The starting design is a helical minibinder of 90 residues, set against a glutaredoxin family protein from Nitrospirota.

Target sequence: MVLRRKRVVRVTFYLKEGCWICDATQEMINGLMVKYDLKVTKVHIDSSDELYEMYRFDIPVLEFRDGSTLHGHIRKKDLLKKFEENKE

Starting binder sequence: GEEAEAAAVEAIQDPGLTDLERARAIRMEVPRMYMRALRRAKRDGLSAEETKAAFRRRVDRMKAALSPKDRKVVRDQAKRMFRHIDREFQ

In silico complex, binder last:
Amino acid sequence: MVLRRKRVVRVTFYLKEGCWICDATQEMINGLMVKYDLKVTKVHIDSSDELYEMYRFDIPVLEFRDGSTLHGHIRKKDLLKKFEENKE
Amino acid sequence: GEEAEAAAVEAIQDPGLTDLERARAIRMEVPRMYMRALRRAKRDGLSAEETKAAFRRRVDRMKAALSPKDRKVVRDQAKRMFRHIDREFQ
């Protein structure tokens, strides 16, 4: 009974508190939920020393189903391209 | 250690893994190699260049065991780790 079908896009979002760029990325993602059924899983990198060392200079990181990532200052056009490439 | 690293590389090659699972496992193991190289460098008083060389050897061994697609994931993650080494020695 779906009147409009939005294809699902699954994203894992690596971030930390106090990250200005992470906040901006979150706002951009929120604005795109009207176009896409986004299933976002947040992973806070300060939850483990290993994640922090792995990502501390690269956050925000968005990880997609195909295993690819976007990171840093993520532009809307690159994000939309990834969404189109990873629609289920 | 080296035994844990070899086991991780073998597990990454499991054909039952999805593309996402394999890429994620690689992105987790490469920083572990980096952290092992850093801990050794601190213990043994190694230079930044000696640390980079040790890390590069681990990366090259891992890449040799993997498919071309998976090697790209290793390369991309290793490149990010190399950028961090100079900062750790400042």

The binder presents its second and fourth helices to the target. Along helix 2, L20, A23, R24 and R27 face the target's E63 to T69 stretch, where both arginines form salt bridges with E63. Further along, M28, P31, R32 and M35 meet the target helix bearing E50, E53 and M54. From helix 4, R80 reaches the target's D58 and H71, H84 and R87 rest on F57, and E88 pairs with R56.

All structures and binding outcomes described here are computed, and none has been measured. Each step makes one or more substitutions in the parent, meaning the best design so far, and is judged against it.

## Step 1: R87H

After R87H, predicted binding improves. The binder's R87, on helix 4, lies against the target's F57, whereas the shorter, largely neutral histidine makes no steady contact in this model. The contacts therefore do not explain the gain. H87 is carried forward.

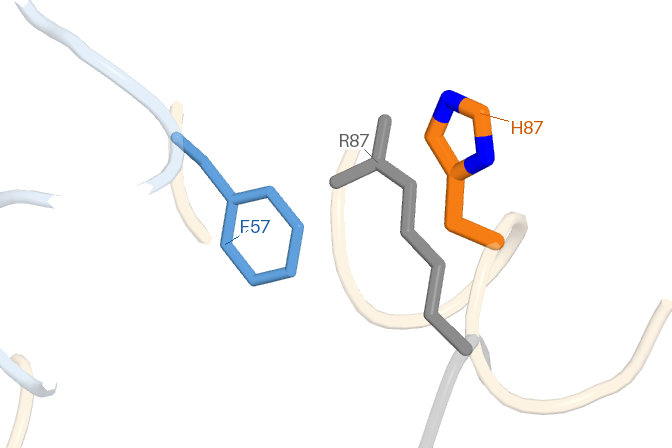
R87H beside the target's F57, with the old side chain in gray, the new one in orange and target residues in blue. Dashes in these pictures mark polar contacts in a single prediction; the text goes by what most predictions agree on, which may be fewer bonds.

## Step 2: D70A

With D70A, computed affinity falls below the parent's. The binder's D70, on helix 4, has no steady contact with the target, yet the alanine variant cannot be placed with confidence. The carboxylate may support the binder's own structure, though the interface offers no explanation. The aspartate stays.

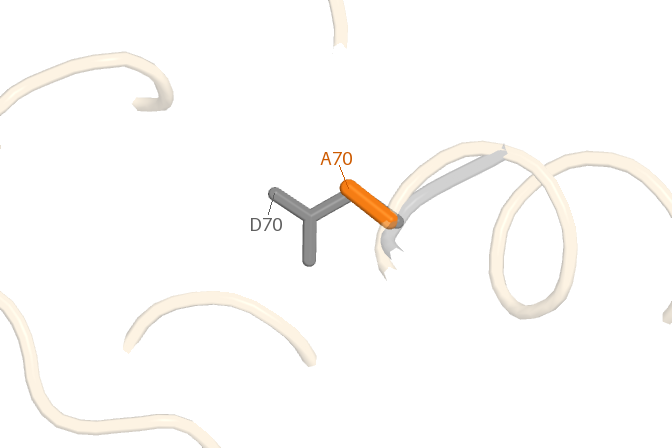
D70A, with no target residue close enough to be drawn.

## Step 3: V59I/R80M

The predicted effect of V59I/R80M on binding is unfavorable. The binder's V59, on helix 3, lies off the interface, while R80 forms a salt bridge with the target's D58 and both packs against and hydrogen-bonds to H71. Methionine offers similar length without the charge or hydrogen-bond donors, and the variant's pose is uncertain. R80M is the likelier cause, but the substitutions are not separated here, and neither is kept.

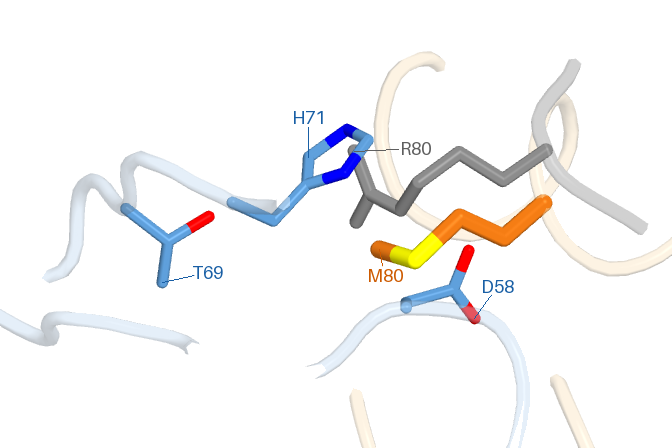
R80M with the target's D58, T69 and H71.

## Step 4: L20Y

The L20Y variant is predicted to bind far worse and is dropped. The binder's L20, near the start of helix 2, nestles against the target's E63 and R65. With tyrosine no reliable arrangement emerges, perhaps because a long, rigid ring cannot fit where the branched leucine does.

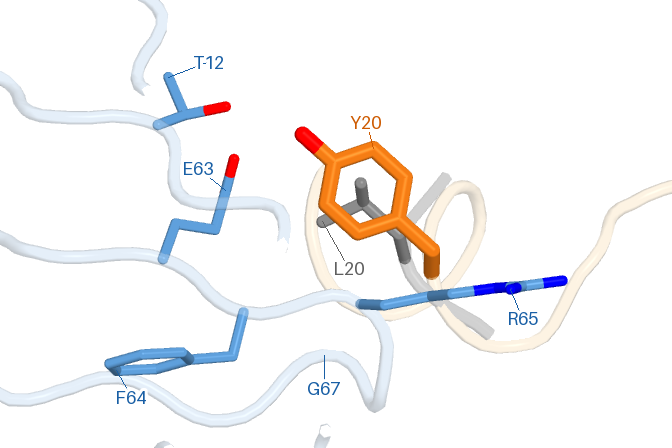
L20Y laid onto the parent's pose, with the target's T12, E63, F64, R65 and G67.

## Step 5: A6E/A48R

With A6E/A48R, the binder is expected to hold the target less firmly. Neither alanine, on the binder's helices 1 and 3 respectively, touches the target steadily. Long charged side chains at both sites leave the pose in doubt, for reasons the contacts do not reveal, and the loss cannot be assigned to either. Both alanines remain.

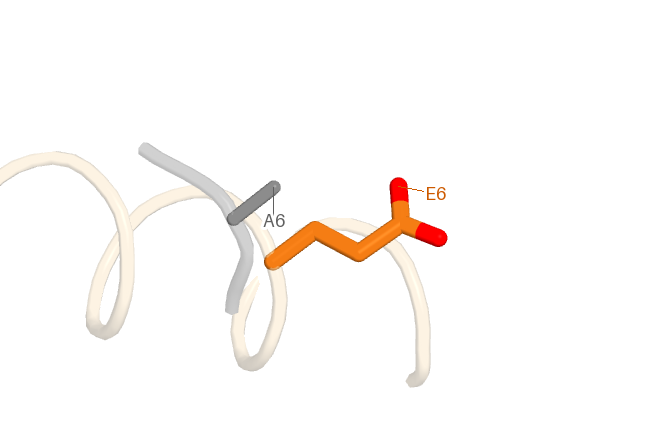
A6E, which has no target residue near enough to show.

## Step 6: R27F/E88R

Predicted binding deteriorates sharply after R27F/E88R. The binder's R27 packs against the target's E63 and T69, forms a salt bridge with E63 and hydrogen-bonds to the backbone of G67; its E88 pairs with the target's R56. Phenylalanine can supply none of the polar interactions, and an arginine at 88 would face a like charge. Either could explain why no convincing complex is found, and the pair is discarded.

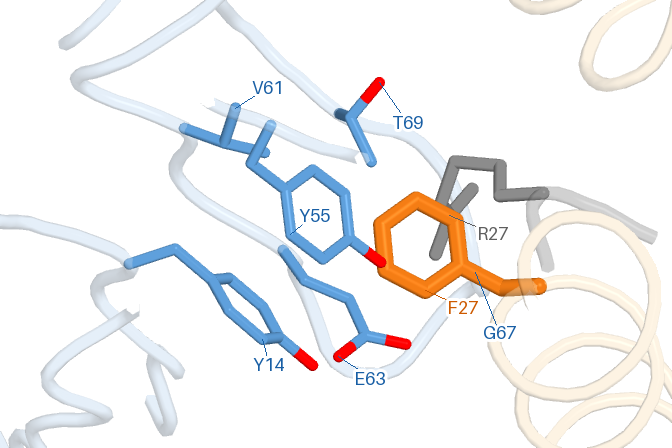
R27F among the target's Y14, Y55, V61, E63, G67 and T69.

## Step 7: R24Y

R24Y leaves computed affinity greatly diminished. In the parent, the binder's R24 reaches from helix 2 to form a salt bridge with the target's E63. The tyrosine variant has no dependable pose, which suggests that a hydroxyl on a neutral ring cannot stand in for the positive charge. R24 is retained.

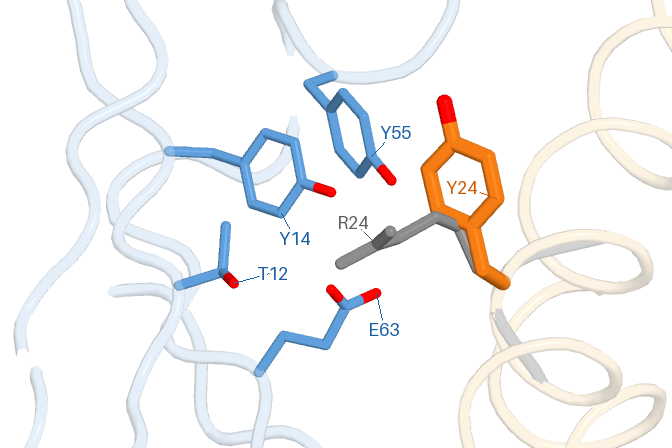
R24Y superimposed on the parent's pose, near the target's T12, Y14, Y55 and E63.

## Step 8: A23T

For A23T, the prediction is strongly unfavorable. The binder's A23 sits against the target's G67, which has no side chain and so lets helix 2 approach the target backbone closely. Threonine is branched next to its own backbone and is also less suited to a helix. Crowding or helix strain could account for the unresolved pose, and the alanine stays.

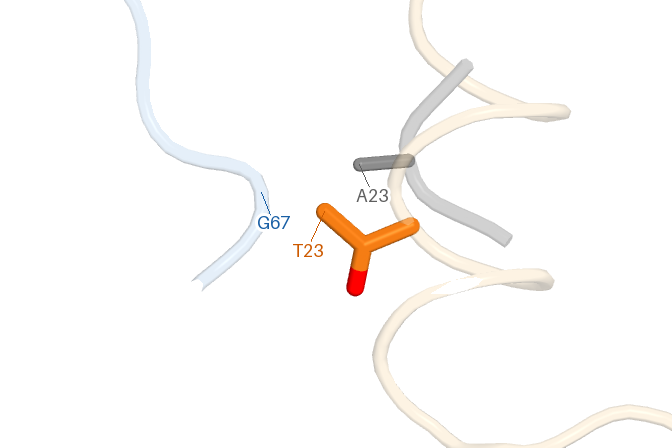
A23T opposite the target's G67.

## Step 9: M28D

The M28D variant binds much more weakly in the prediction and is set aside. The binder's M28 lies against the target's M54, a contact between flexible nonpolar side chains. Aspartate is short and charged, and would sit near the target's acidic E50. Lost packing and repulsion both plausibly contribute to the lack of a trustworthy pose.

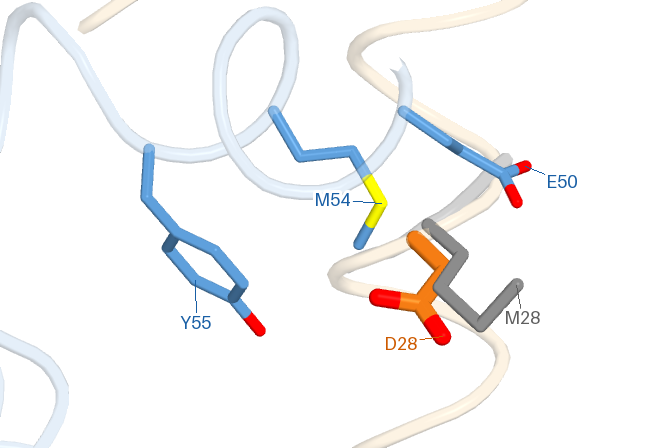
M28D placed on the parent's pose, with the target's E50, M54 and Y55.

## Step 10: R24L

With R24L, the modelled hold on the target is far looser. Leucine suits a helix but cannot reproduce the salt bridge from the binder's R24 to the target's E63, and the variant is not placed reliably. Since aromatic and aliphatic replacements fare alike, the shared loss of charge is the simplest explanation. The parent is unchanged.

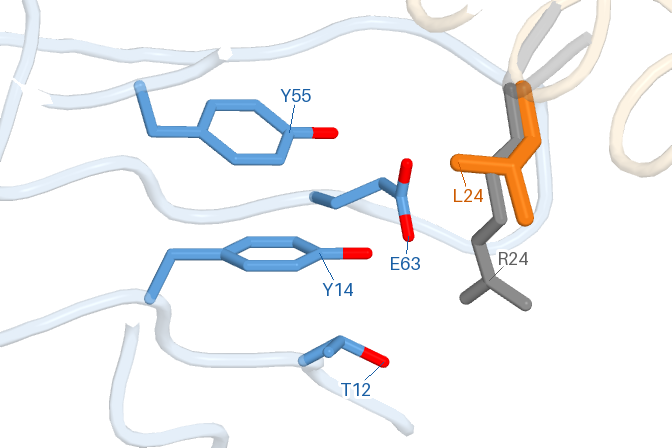
R24L overlaid on the parent's pose, beside the target's T12, Y14, Y55 and E63.

## Step 11: L20D

After L20D, predicted binding declines steeply. An aspartate on the binder might in principle pair with the target's R65, but it also brings negative charge toward E63 and gives up the leucine's packing against both. The pose is again uncertain. Taken with L20Y, this suggests that the site prefers a nonpolar side chain of moderate size, and L20 is kept.

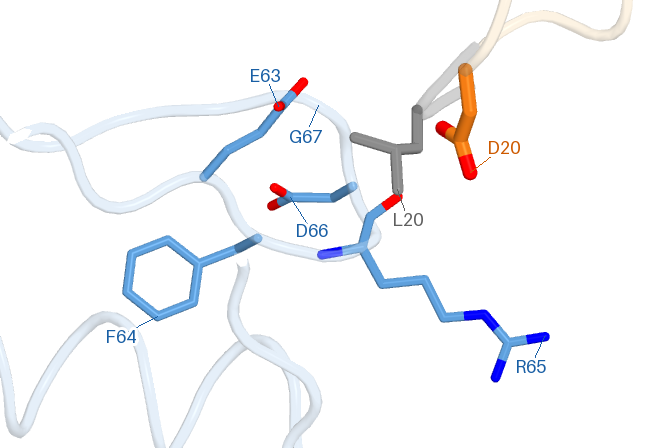
L20D next to the target's E63, F64, R65, D66 and G67.

## Step 12: K69Y

Computed affinity with K69Y is far below the parent's. The binder's K69, on helix 4, makes no steady target contact, so no identifiable interaction explains why the tyrosine variant lacks a clear pose. The lysine lies near the target's D66 and may provide a looser electrostatic attraction. It remains in place.

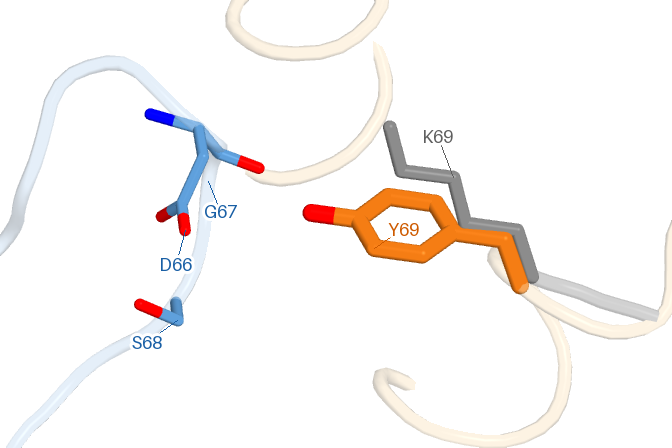
K69Y laid onto the parent's pose, with the target's D66, G67 and S68.

## Step 13: H84W

The computed verdict on H84W is unfavorable. The binder's H84, on helix 4, rests against the target's F57. Tryptophan offers a larger aromatic face, but the complex is no longer modelled with confidence, possibly because the double ring is too bulky for the space beside this loop. Histidine is retained.

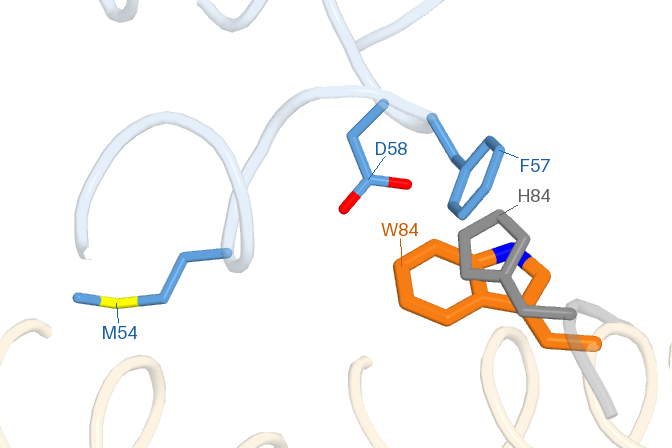
H84W with the target's M54, F57 and D58.

## Step 14: K69I

The K69I variant is expected to bind far worse and is rejected. Like tyrosine, isoleucine removes the charge from a binder position without steady target contacts, and it too yields no settled pose. Both results fit a preference for a charged, flexible residue here, although the contacts cannot confirm it.

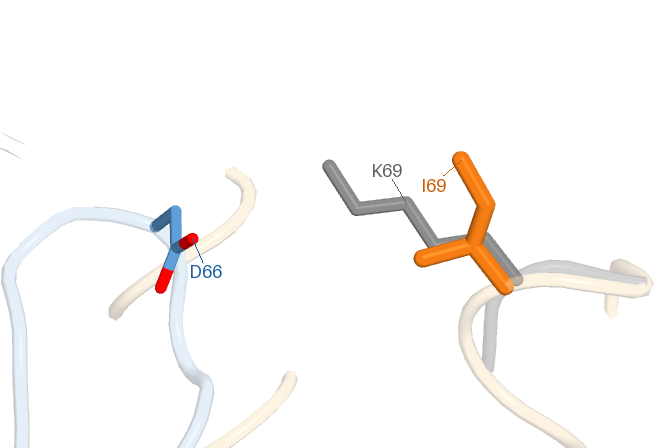
K69I set onto the parent's pose, near the target's D66.

## Step 15: I12A

With I12A, the binder is predicted to hold the target much more firmly. Position 12, on the binder's helix 1, touches the target steadily neither before nor after, but the interface shifts elsewhere. The binder's L20 gains a backbone-to-backbone hydrogen bond with the target's R65, and M28 gains packing against E50 and L51. Meanwhile R27 stops packing against E63, and R80 loses its salt bridge with D58.

The effect is presumably indirect: a smaller, helix-favoring residue may let the binder's helices settle so that helix 2 seats better. A12 joins H87 in the new parent.

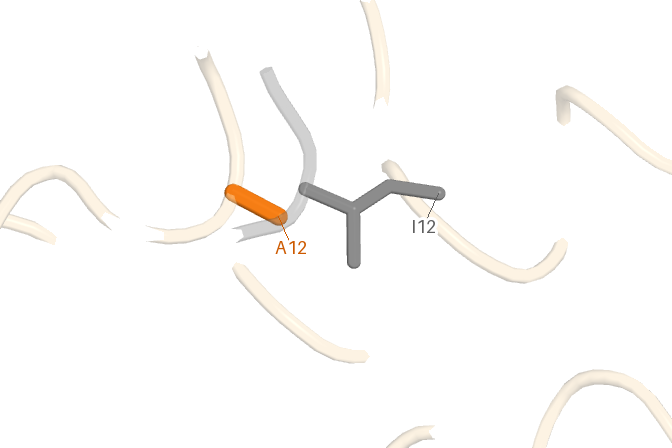
I12A, with no target residue within drawing range.

## Step 16: P31L/V59I

Predicted binding improves after P31L/V59I. The binder's P31 contacts the target's E50 and M54, and leucine keeps these while extending to E53. It also restores the backbone hydrogen-bond donor that proline lacks, which may regularize helix 2. I59, like the valine, stays off the interface.

Elsewhere, the binder's R24, R27 and R80 gain packing against the target's E63, M54 and Y55 respectively. M28 loses touch with L51, M35 with E50, and Q77 gives up a hydrogen bond to the M54 backbone. P31L offers the more direct explanation, but neither substitution is tested alone. Both are carried forward.

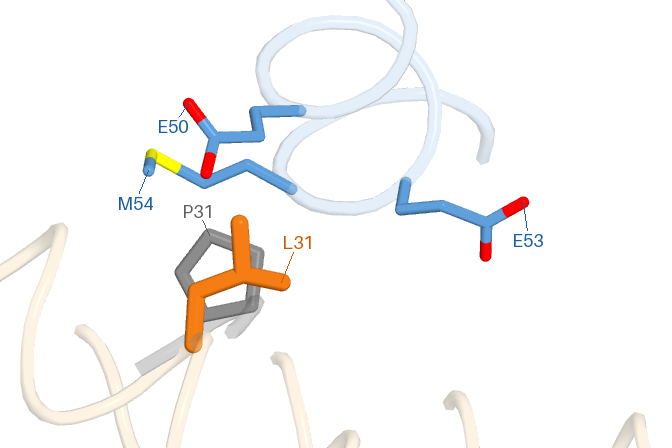
P31L against the target's E50, E53 and M54.

## Step 17: R24Y/K69R

R24Y/K69R greatly reduces computed affinity. In this parent, the binder's R24 hydrogen-bonds to the target's T12 as well as packing and pairing with E63, while K69 only grazes D66. The variant has no credible pose. R24Y alone caused a large predicted loss earlier and could suffice here, so little is learned about the charge-preserving K69R. Neither is adopted.

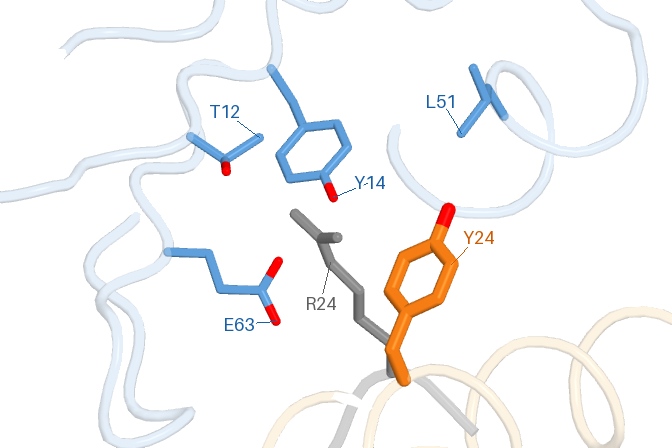
R24Y with the target's T12, Y14, L51 and E63.

## Step 18: R80D

The predicted effect of R80D is severely unfavorable. The binder's R80 now lies along the target's Y55 and D58 and hydrogen-bonds to T69 and H71. Aspartate lacks that reach and brings a like charge toward D58, and the pose becomes indeterminate. Together with the variant containing R80M, this is consistent with a need for a long, positive hydrogen-bond donor. R80 stays.

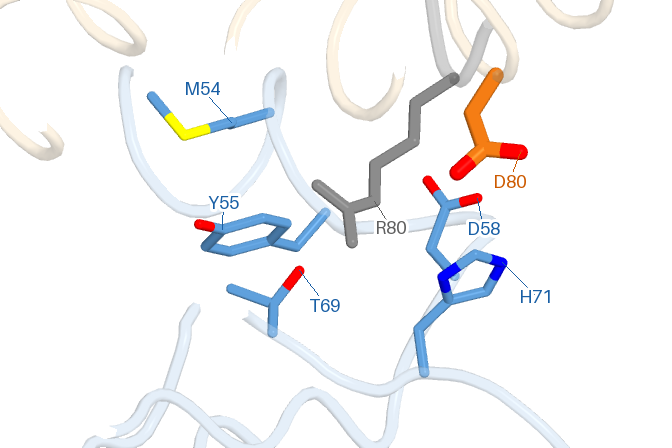
R80D superimposed on the parent's pose, with the target's M54, Y55, D58, T69 and H71.

## Step 19: L31F/Y34L

The L31F/Y34L variant shows neither clear gain nor loss in predicted binding. On the binder's helix 2, F31 covers the target's E50, E53 and M54 as leucine does, while L34 gives up the tyrosine's glancing contact with R56. The binder's R27 regains packing against E63 but loses its contact with M54 and its hydrogen bond to Y55, and R80 no longer packs against Y55. Position 31 appears to accommodate a ring, though the two substitutions could offset one another. The parent is kept.

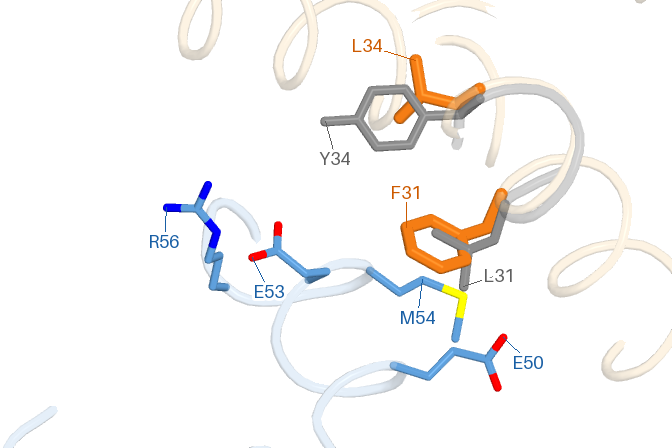
L31F/Y34L beside the target's E50, E53, M54 and R56.

## The final design and what the target favors

The best design is that of step 16, carrying I12A/P31L/V59I/R87H. It is predicted to bind far better than the starting design, and its interface is modelled with confidence.

Final binder sequence: GEEAEAAAVEAAQDPGLTDLERARAIRMEVLRMYMRALRRAKRDGLSAEETKAAFRRRIDRMKAALSPKDRKVVRDQAKRMFRHIDHEFQ

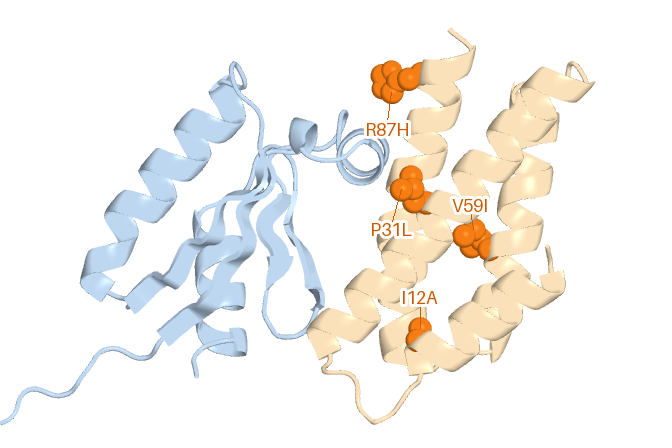
The whole final complex, with the target in pale blue, the binder in pale orange and side chains that differ from the start as orange spheres.

The predictions favor a binder that meets this target's acidic residues with long positive side chains and covers its M54 with nonpolar ones. On helix 2, R24 and R27 pair with the target's E63, and R32 pairs with E50, though only R24 is tested alone. The same helix does best with a medium-sized nonpolar residue at 20, a small one at 23 facing the target's G67, and hydrophobic side chains at 28 and 31 over M54.

On helix 4, the models favor arginine at 80, bonding to the target's T69 and H71, and histidine over tryptophan at 84, where it lies against M54 and F57 and hydrogen-bonds to D58 and the E53 backbone. In the final model, the binder's H87 also touches F57, Q77 and M81 help cover M54, R83 pairs with D58, and E88 pairs with R56 despite lying near the like-charged E53.

The predictions argue against removing the charge at binder position 24, placing acids at 20, 28 or 80, and adding bulk at 20, 23 or 84. Residues without steady target contacts also deserve care: the models favor keeping K69 and D70, and the largest predicted gain in a single step comes from a smaller side chain at position 12, away from the interface.